Shaping a minibinder against a bacterial pseudouridine synthase

The starting design is a minibinder of 65 residues: MSKKKEYKNEVLRKILEFLEKDLGIKPSDVDPNDEELFEKAVKYFRDLGVSDEQAMLFFKIYFSQ

Its target is a bacterial pseudouridine synthase, or possibly one domain of it: MKKKASHFDKFKPKKSNAAIKEQFKQEKRKYKKEKEEFFEKKKAETRAQQAGVRSRGAVVSSTPTPITHSRPQTSSQMPLNKYIAHAGICGRREAAEMVKKGLVKVNGKVITEPGHKVLPTDDINVNNKKTFLAKNLVYILLNKPKDYITTTDDPQNRKTVLDIIGKATTERVYPVGRLDRNTSGVLLLTNDGELAQKLTHPSNEIKKVYHVTLDKPLVQKDFDKILSGVKLEDGPASVDVLAYADIKDKTQVGVEIHSGRNRIVRRIFEVLGYDVKNLDRVIFAGLTKKNIERGKFRFLSEKEVRDLKHFGKGK

The predicted pose of the binder on its target:
Amino acid sequence: MKKKASHFDKFKPKKSNAAIKEQFKQEKRKYKKEKEEFFEKKKAETRAQQAGVRSRGAVVSSTPTPITHSRPQTSSQMPLNKYIAHAGICGRREAAEMVKKGLVKVNGKVITEPGHKVLPTDDINVNNKKTFLAKNLVYILLNKPKDYITTTDDPQNRKTVLDIIGKATTERVYPVGRLDRNTSGVLLLTNDGELAQKLTHPSNEIKKVYHVTLDKPLVQKDFDKILSGVKLEDGPASVDVLAYADIKDKTQVGVEIHSGRNRIVRRIFEVLGYDVKNLDRVIFAGLTKKNIERGKFRFLSEKEVRDLKHFGKGK
Amino acid sequence: MSKKKEYKNEVLRKILEFLEKDLGIKPSDVDPNDEELFEKAVKYFRDLGVSDEQAMLFFKIYFSQ
Repeated sequence: MKKKASHFDKFKPKKSNAAIKEQFKQEKRKYKKEKEEFFEKKKAETRAQQAGVRSRGAVVSSTPTPITHSRPQTSSQMPLNKYIAHAGICGRREAAEMVKKGLVKVNGKVITEPGHKVLPTDDINVNNKKTFLAKNLVYILLNKPKDYITTTDDPQNRKTVLDIIGKATTERVYPVGRLDRNTSGVLLLTNDGELAQKLTHPSNEIKKVYHVTLDKPLVQKDFDKILSGVKLEDGPASVDVLAYADIKDKTQVGVEIHSGRNRIVRRIFEVLGYDVKNLDRVIFAGLTKKNIERGKFRFLSEKEVRDLKHFGKGK
Repeated sequence: MSKKKEYKNEVLRKILEFLEKDLGIKPSDVDPNDEELFEKAVKYFRDLGVSDEQAMLFFKIYFSQ
């Protein structure tokens, strides 16, 4: 008990004459929020300075090009052995041997001539596995509606986000990260594996912002608990920023978080006895759903792609 | 269409008037990641006792629509 009194004195690095309240928890929470906000502001300033360096690079004018770069040879033929080598299976010498051995089919027919001309649209199999040339990179931003899944291994014919994309591209794209079936909002789809890995790797601390609607108002005690951390089955969890998203309606909550753990936002509130009635991701890695209606999509601009690539690389 | 049909929040109304009247910026053109614009708008939240943290999340959510 004597040490508890001195313990409280240690929590005040500033000599605040503001009354030391029995509810120092509220002052500690406000102070912690201000420090976190200040820290995030400095972090954003550092990223803006890195973006400024890229802007100097962008001042080096380049010919405007579509985001989806088509290689010149999309309309031209190439020898089958060259195709196999460019698909990354093996070297040209080995590719020629595979073709001669009858291990390669073109449009369902075995071809044994390594110089056989093929088109990018031909169906080419090596050892009964489809092969593809180097792909045109595609970046699609979707405002995901509810009831669509992001997994590619669903055996149940459930609707996927790829069904929404439809024929917008001939390239095979996949979602970057995940949104639950009943979660809506910003979702990036791409075939750029390096970018996808950067944007999902935990070490890169990619920020997401959610708008959460709860079944009942978030009380102050629970608000403070989320900021200090809650215990989940896979370890402790907290958010980077938490705030009410409506001044009068405390069921509306904004969450900024960098964790990509499964259902993390829902689990944080559920462990405290709340039901998440609606969860909408409004920002992912600086990308927003602005001017994209629910269930609609667009391609990223060149600037957006550069910002994403530099963010993951230039840190 | 995710735009709210009405301005239920006095602070939001003041911010939208400030943007259009003083800066000539339509709400549809606001970049939710524009830190400089946020810093100009945060003062309207402080006048009502709303924390800067709440102001920032509100700004991001509203202008991401």

All structures and outcomes here come from computation, not experiment.

The binder lays its fourth helix across the target's strands, touching them with E53, Q54, L57, K60 and I61. Its loops and C-terminal end meet a target loop around G286 to K290, largely through backbone hydrogen bonds. Each variant is made from, and compared with, the best design so far, called the parent sequence.

Binder I61, in the fourth helix, rests against target H211. Is the I61R variant expected to lose or gain affinity?

Prediction: It loses a great deal. No reliable pose emerges. A long, charged arginine probably fits poorly where a compact hydrophobic side chain meets the histidine ring.

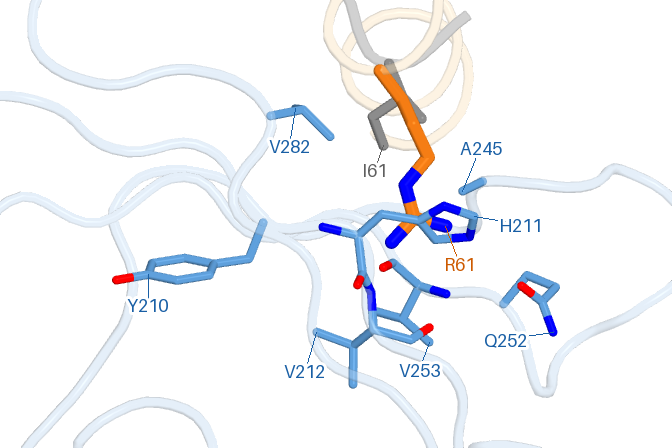
I61R overlaid on the parent's pose, with the old side chain gray, the new one orange, and target residues including H211 and Q252 blue. Only one of the repeated predictions is pictured each time, with dashes for its possible hydrogen bonds; the discussion ignores those that don't recur across predictions.

Binder N33 hydrogen-bonds to the backbone of target G286, E53 and I61 touch target V241 and H211, and the F63 backbone bonds to target K290. Would N33D, E53L, I61A and F63L together make predicted binding worse or better?

Prediction: Far worse. The binder cannot be placed with confidence. Trimming I61 may remove useful packing, but any of the swaps could contribute.

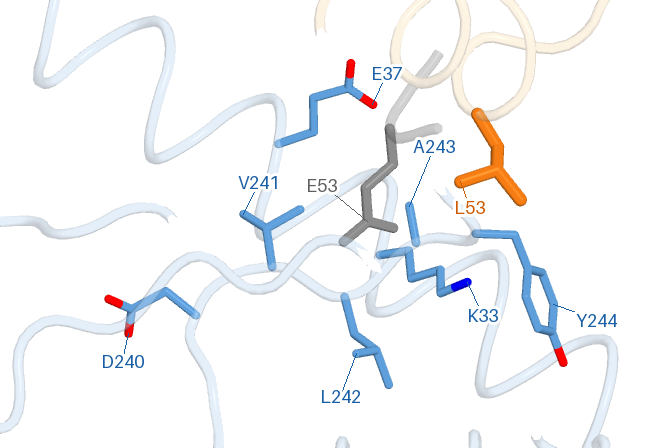
E53L overlaid on the parent's pose, near target V241, L242 and A243.

Binder K60, in the fourth helix, forms a salt bridge with target E256 and leans on target I283. Is K60S better, worse or the same in modelled binding?

Prediction: Worse. The pose becomes uncertain. Serine is short and uncharged, so it likely gives up both the bridge and the packing.

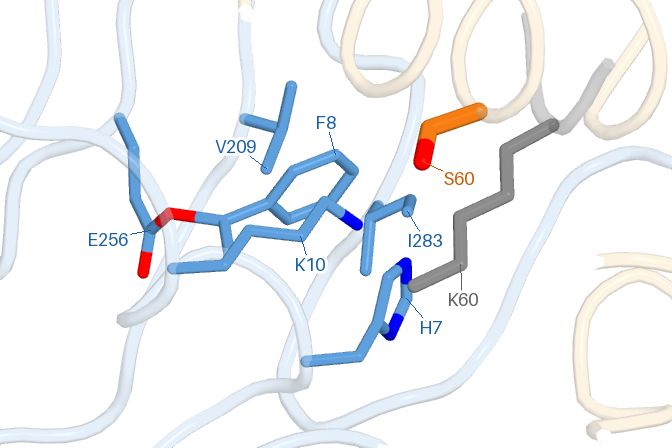
K60S with target V209, E256 and I283.

Near the C-terminus, binder S64 shares a backbone-to-backbone hydrogen bond with target K290. How should S64E rank against the parent sequence?

Prediction: Far below it. No dependable pose is found. Glutamate could in principle keep the backbone bond, so its side chain is the likely trouble.

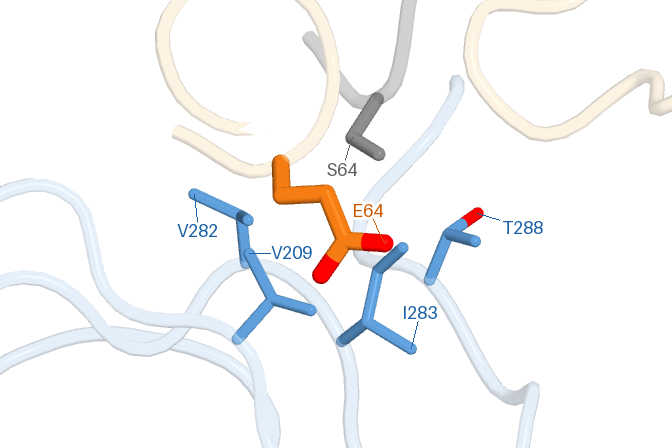
S64E overlaid on the parent's pose, near target V282, I283 and T288.

S64Q replaces the same serine, the backbone partner of target K290. Does computed affinity rise or fall?

Prediction: Neither, to any clear degree. Q64 lies against target V282 and K289 and bonds to the K289 backbone. The pose shifts, and binder I61 reaches target V209, A245 and G254 without net benefit. Since glutamine is about the size of glutamate, charge probably explains the S64E result.

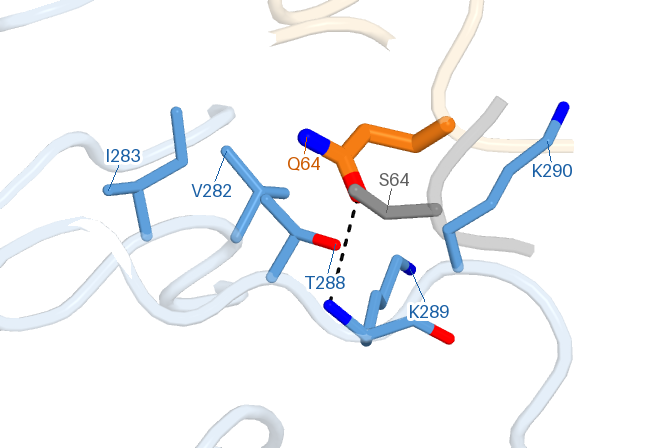
S64Q with target V282, K289 and K290.

Binder E39, in the third helix, has no regular partner, while E53, Q54 and F58 touch target V241, A243 and A245 respectively. Would E39D, E53V, Q54N and F58W together help or hurt predicted binding?

Prediction: They hurt. With no trustworthy pose, the cause cannot be traced to a contact or a single swap.

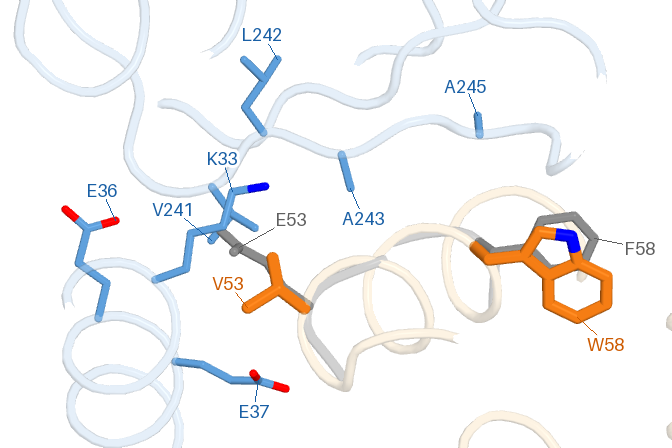
E53V and F58W overlaid on the parent's pose, near target V241, A243 and A245.

Binder V50 touches target I247 from a loop, M56 lacks a lasting contact, L57 nestles among target V241, L242, A243 and G254, and S64 bonds to target K290. Is a variant with V50G, M56R, L57F and S64A better, worse or the same?

Prediction: Far worse. Its placement is unresolved. Phenylalanine may crowd the L57 site, though that swap is not tested alone.

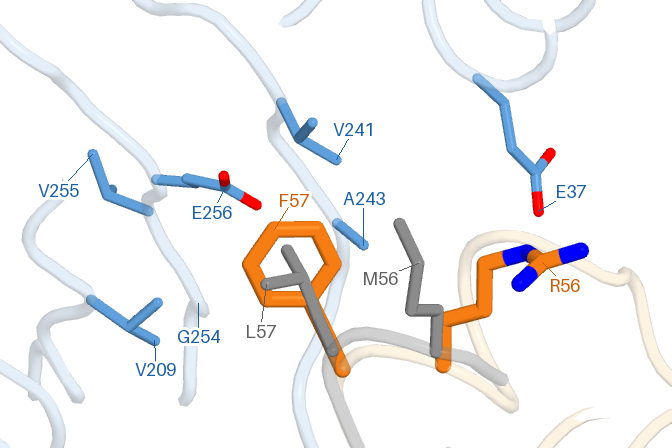
L57F and M56R overlaid on the parent's pose, near target V241, G254 and E256.

Binder N33 and S64 bond to the backbone of target G286 and K290, while E53 and F58 touch target V241 and A245. Where should the combination of N33Q, E53S, F58L and S64P rank?

Prediction: Below the parent sequence. No convincing pose appears. Proline restricts the backbone and lacks an amide hydrogen, which might disturb the K290 bond, but the other swaps may matter too.

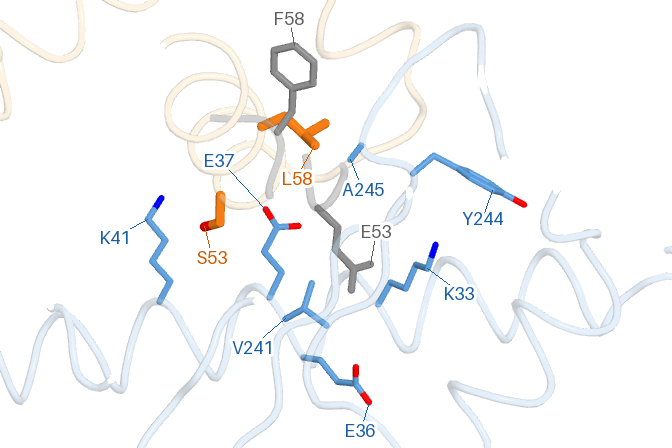
E53S and F58L overlaid on the parent's pose, near target V241, Y244 and A245.

Binder E53 rests on target V241. Is E53S alone expected to lose or gain affinity?

Prediction: Neither. S53 only grazes target F11, P13, V241 and A243, and a shifted pose brings binder E35 to target S6 and H7. The glutamate at 53 seems dispensable, suggesting that the previous loss involves the other swaps.

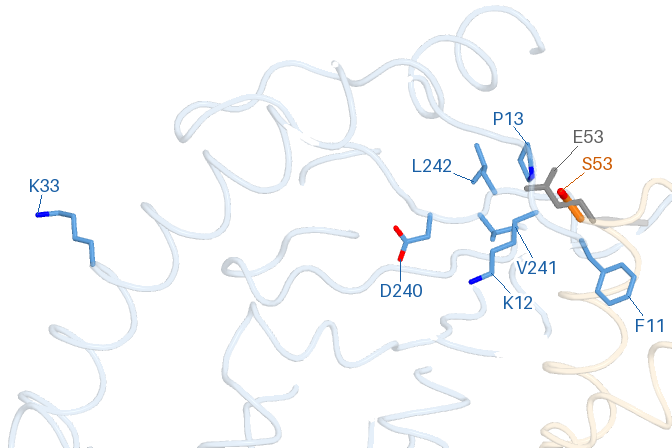
E53S with target F11, P13 and V241.

Binder M56 sits in the fourth helix without a consistent target contact. Would M56F make modelled binding worse or better?

Prediction: Better. The pose adjusts, and F56 presses against target V241 and E256. A rigid ring plausibly covers this surface better than flexible methionine. M56F joins the parent sequence.

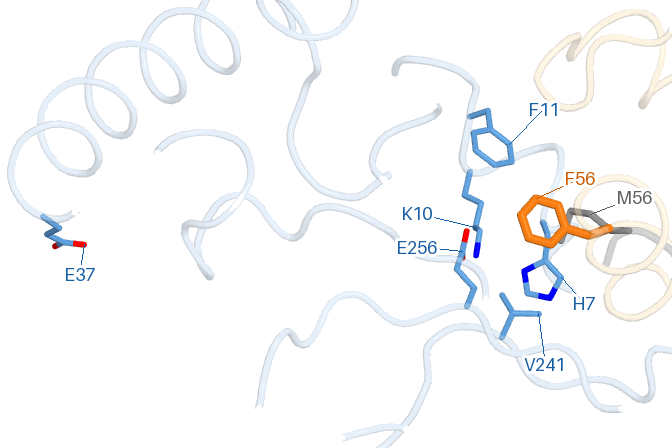
M56F with target V241 and E256.

In this new parent, binder V11 in the second helix touches target I247. Is V11R better, worse or the same?

Prediction: Worse. R11 still touches I247, but the pose moves and binder S64 loses its packing against target T288. A charged side chain may suit the hydrophobic isoleucine less well than valine does.

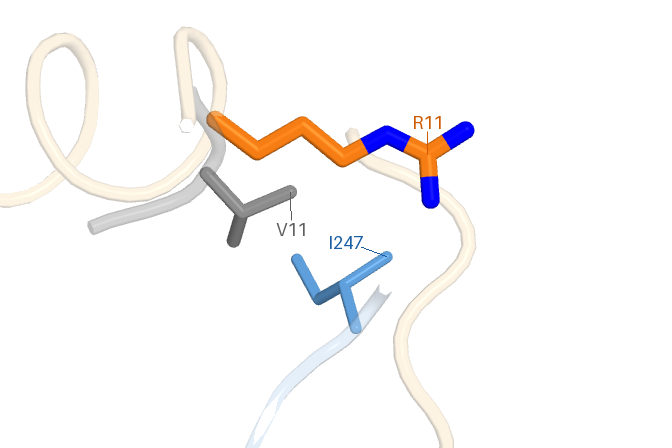
V11R beside target I247, with the parent overlaid on the new pose.

Binder E53 still contacts target V241, now alongside F56. How should E53S rank in this setting?

Prediction: About level with the parent sequence. The pose shifts, and serine merely brushes target F11, P13 and V241 to A243. Again the glutamate appears to add little, though the parent keeps it.

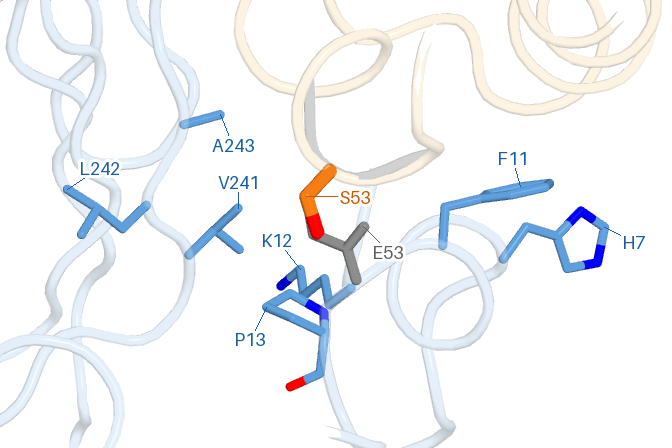
E53S with target F11, P13, V241, L242 and A243.

Binder F58, in the fourth helix, lies against target A245, where a strand gives way to a loop. Is F58N expected to lose or gain affinity?

Prediction: It gains a great deal. N58 hydrogen-bonds to the backbone of target Y244. In the shifted pose, binder Q54 moves its bond from that backbone to that of target L242, and the backbones of binder P27 and S28 bond to target K290 and N291. Binder V11 and F56 part from target I247 and V241. This strand's accessible backbone probably suits a small amide better than a bulky ring. F58N is carried forward.

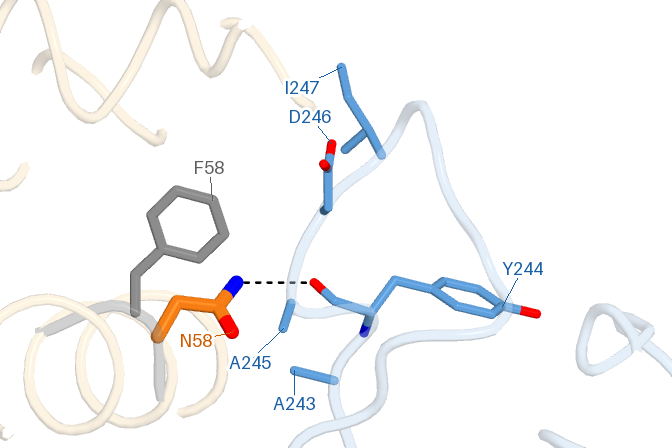
F58N with target A243, Y244 and A245.

Binder L12, in the second helix, has no stable target contact, P27 and S28 make those backbone bonds to target K290 and N291, and Q65 skims target H211, K289 and K290. Would L12F, P27Y, S28E and Q65N together make predicted binding worse or better?

Prediction: Better. Y27 and E28 keep the backbone bonds, N65 bonds to target K289, and F12 finds no steady partner. As the pose shifts, binder M1 meets target H211, while N9 and S64 bond to the backbone of target A245 and K290. The added hydrogen bonds may explain the gain, but no single swap can be credited. All four enter the parent sequence.

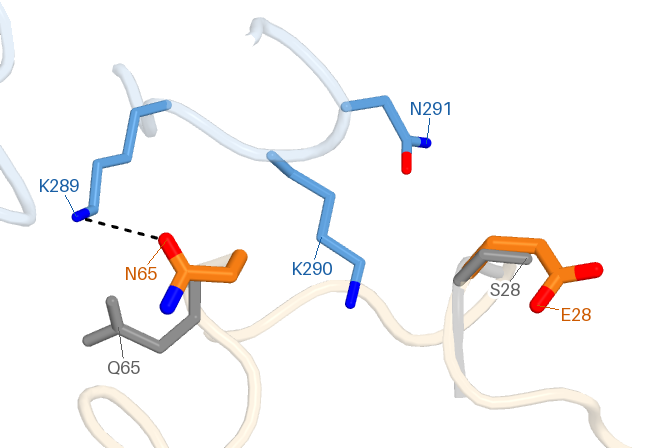
Q65N and S28E with target K289, K290 and N291, the parent overlaid on the new pose.

Binder L57 now sits among target V209, V241, L242, G254 and V255. Is L57K better, worse or the same in computed binding?

Prediction: Far worse. No credible pose remains, likely because burying a charge on this hydrophobic patch is costly.

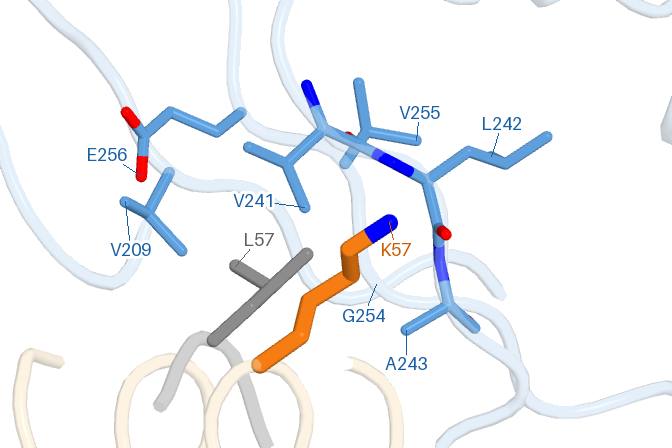
L57K overlaid on the parent's pose, near target V209, V241, L242 and V255.

Binder K4, in the first helix, makes no sustained target contact. How should K4S rank against the parent sequence?

Prediction: About level, so it is not kept. S4 also lacks a partner. The pose shifts and binder M1 leaves target H211, suggesting that this contact matters little.

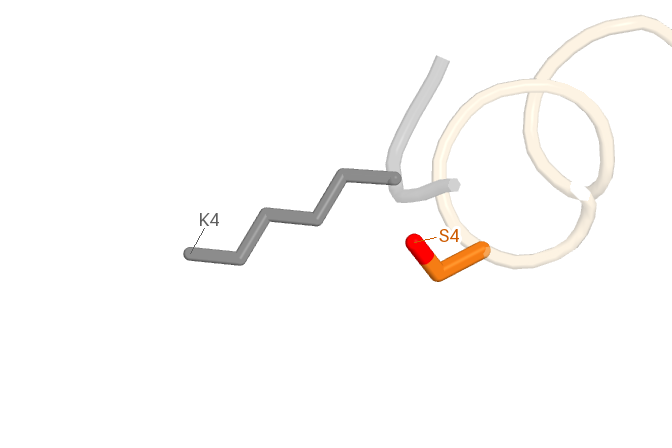
K4S with the parent overlaid on the new pose and no target residue near enough to draw.

Binder K14 and L23, in the second helix, have no regular partners, the E28 backbone bonds to target N291, and D34 grazes target F39. Are K14W, L23W, E28Q and D34L together expected to lower or raise affinity?

Prediction: They lower it sharply. The binder adopts a different pose, with W23 against target K290 and no lasting contacts from W14, Q28 or L34. The new bulky groups may favor a poorer arrangement, but their effects cannot be separated.

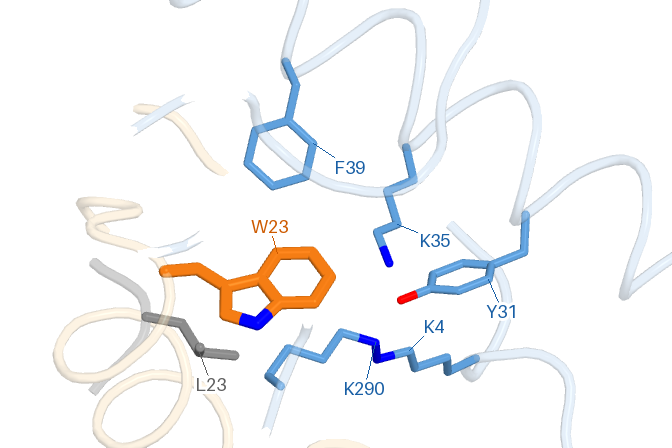
L23W near target Y31, F39 and K290, with the parent overlaid on the new pose.

The best design carries L12F, P27Y, S28E, M56F, F58N and Q65N. It has a confidently modelled interface and is predicted to bind far better than the start. Its sequence is: MSKKKEYKNEVFRKILEFLEKDLGIKYEDVDPNDEELFEKAVKYFRDLGVSDEQAFLNFKIYFSN

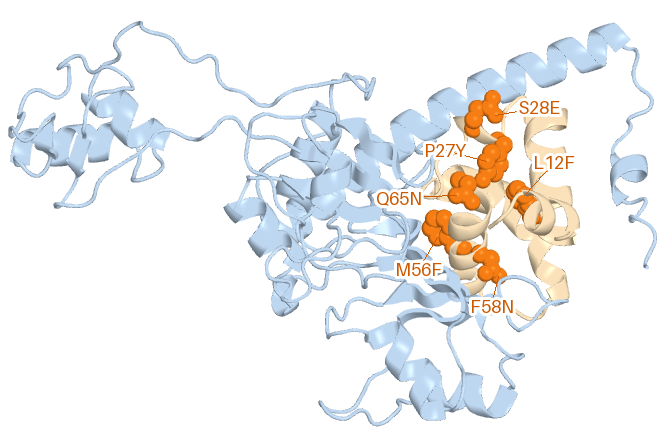
The final complex, with the target pale blue, the binder pale orange and side chains that differ from the start as orange spheres.

The predictions favor a fourth helix with leucine at 57 on the target's hydrophobic patch, isoleucine at 61 against target H211, and lysine at 60 paired with target E256. They prefer phenylalanine at 56 and asparagine at 58, which joins Q54 in bonding to the target's strand backbone. In the best model, binder 27, 28, 33 and 63 to 65 hold the target loop from G286 to N291, mostly through bonds involving backbone, while binder K5 and E10 form salt bridges with target D249 and K248.

Binder positions 4 and 53 tolerate serine, and 64 tolerates glutamine. The predictions argue against positive charge at 11, 57 or 61, glutamate at 64, and trading the lysine at 60 for a short, neutral side chain.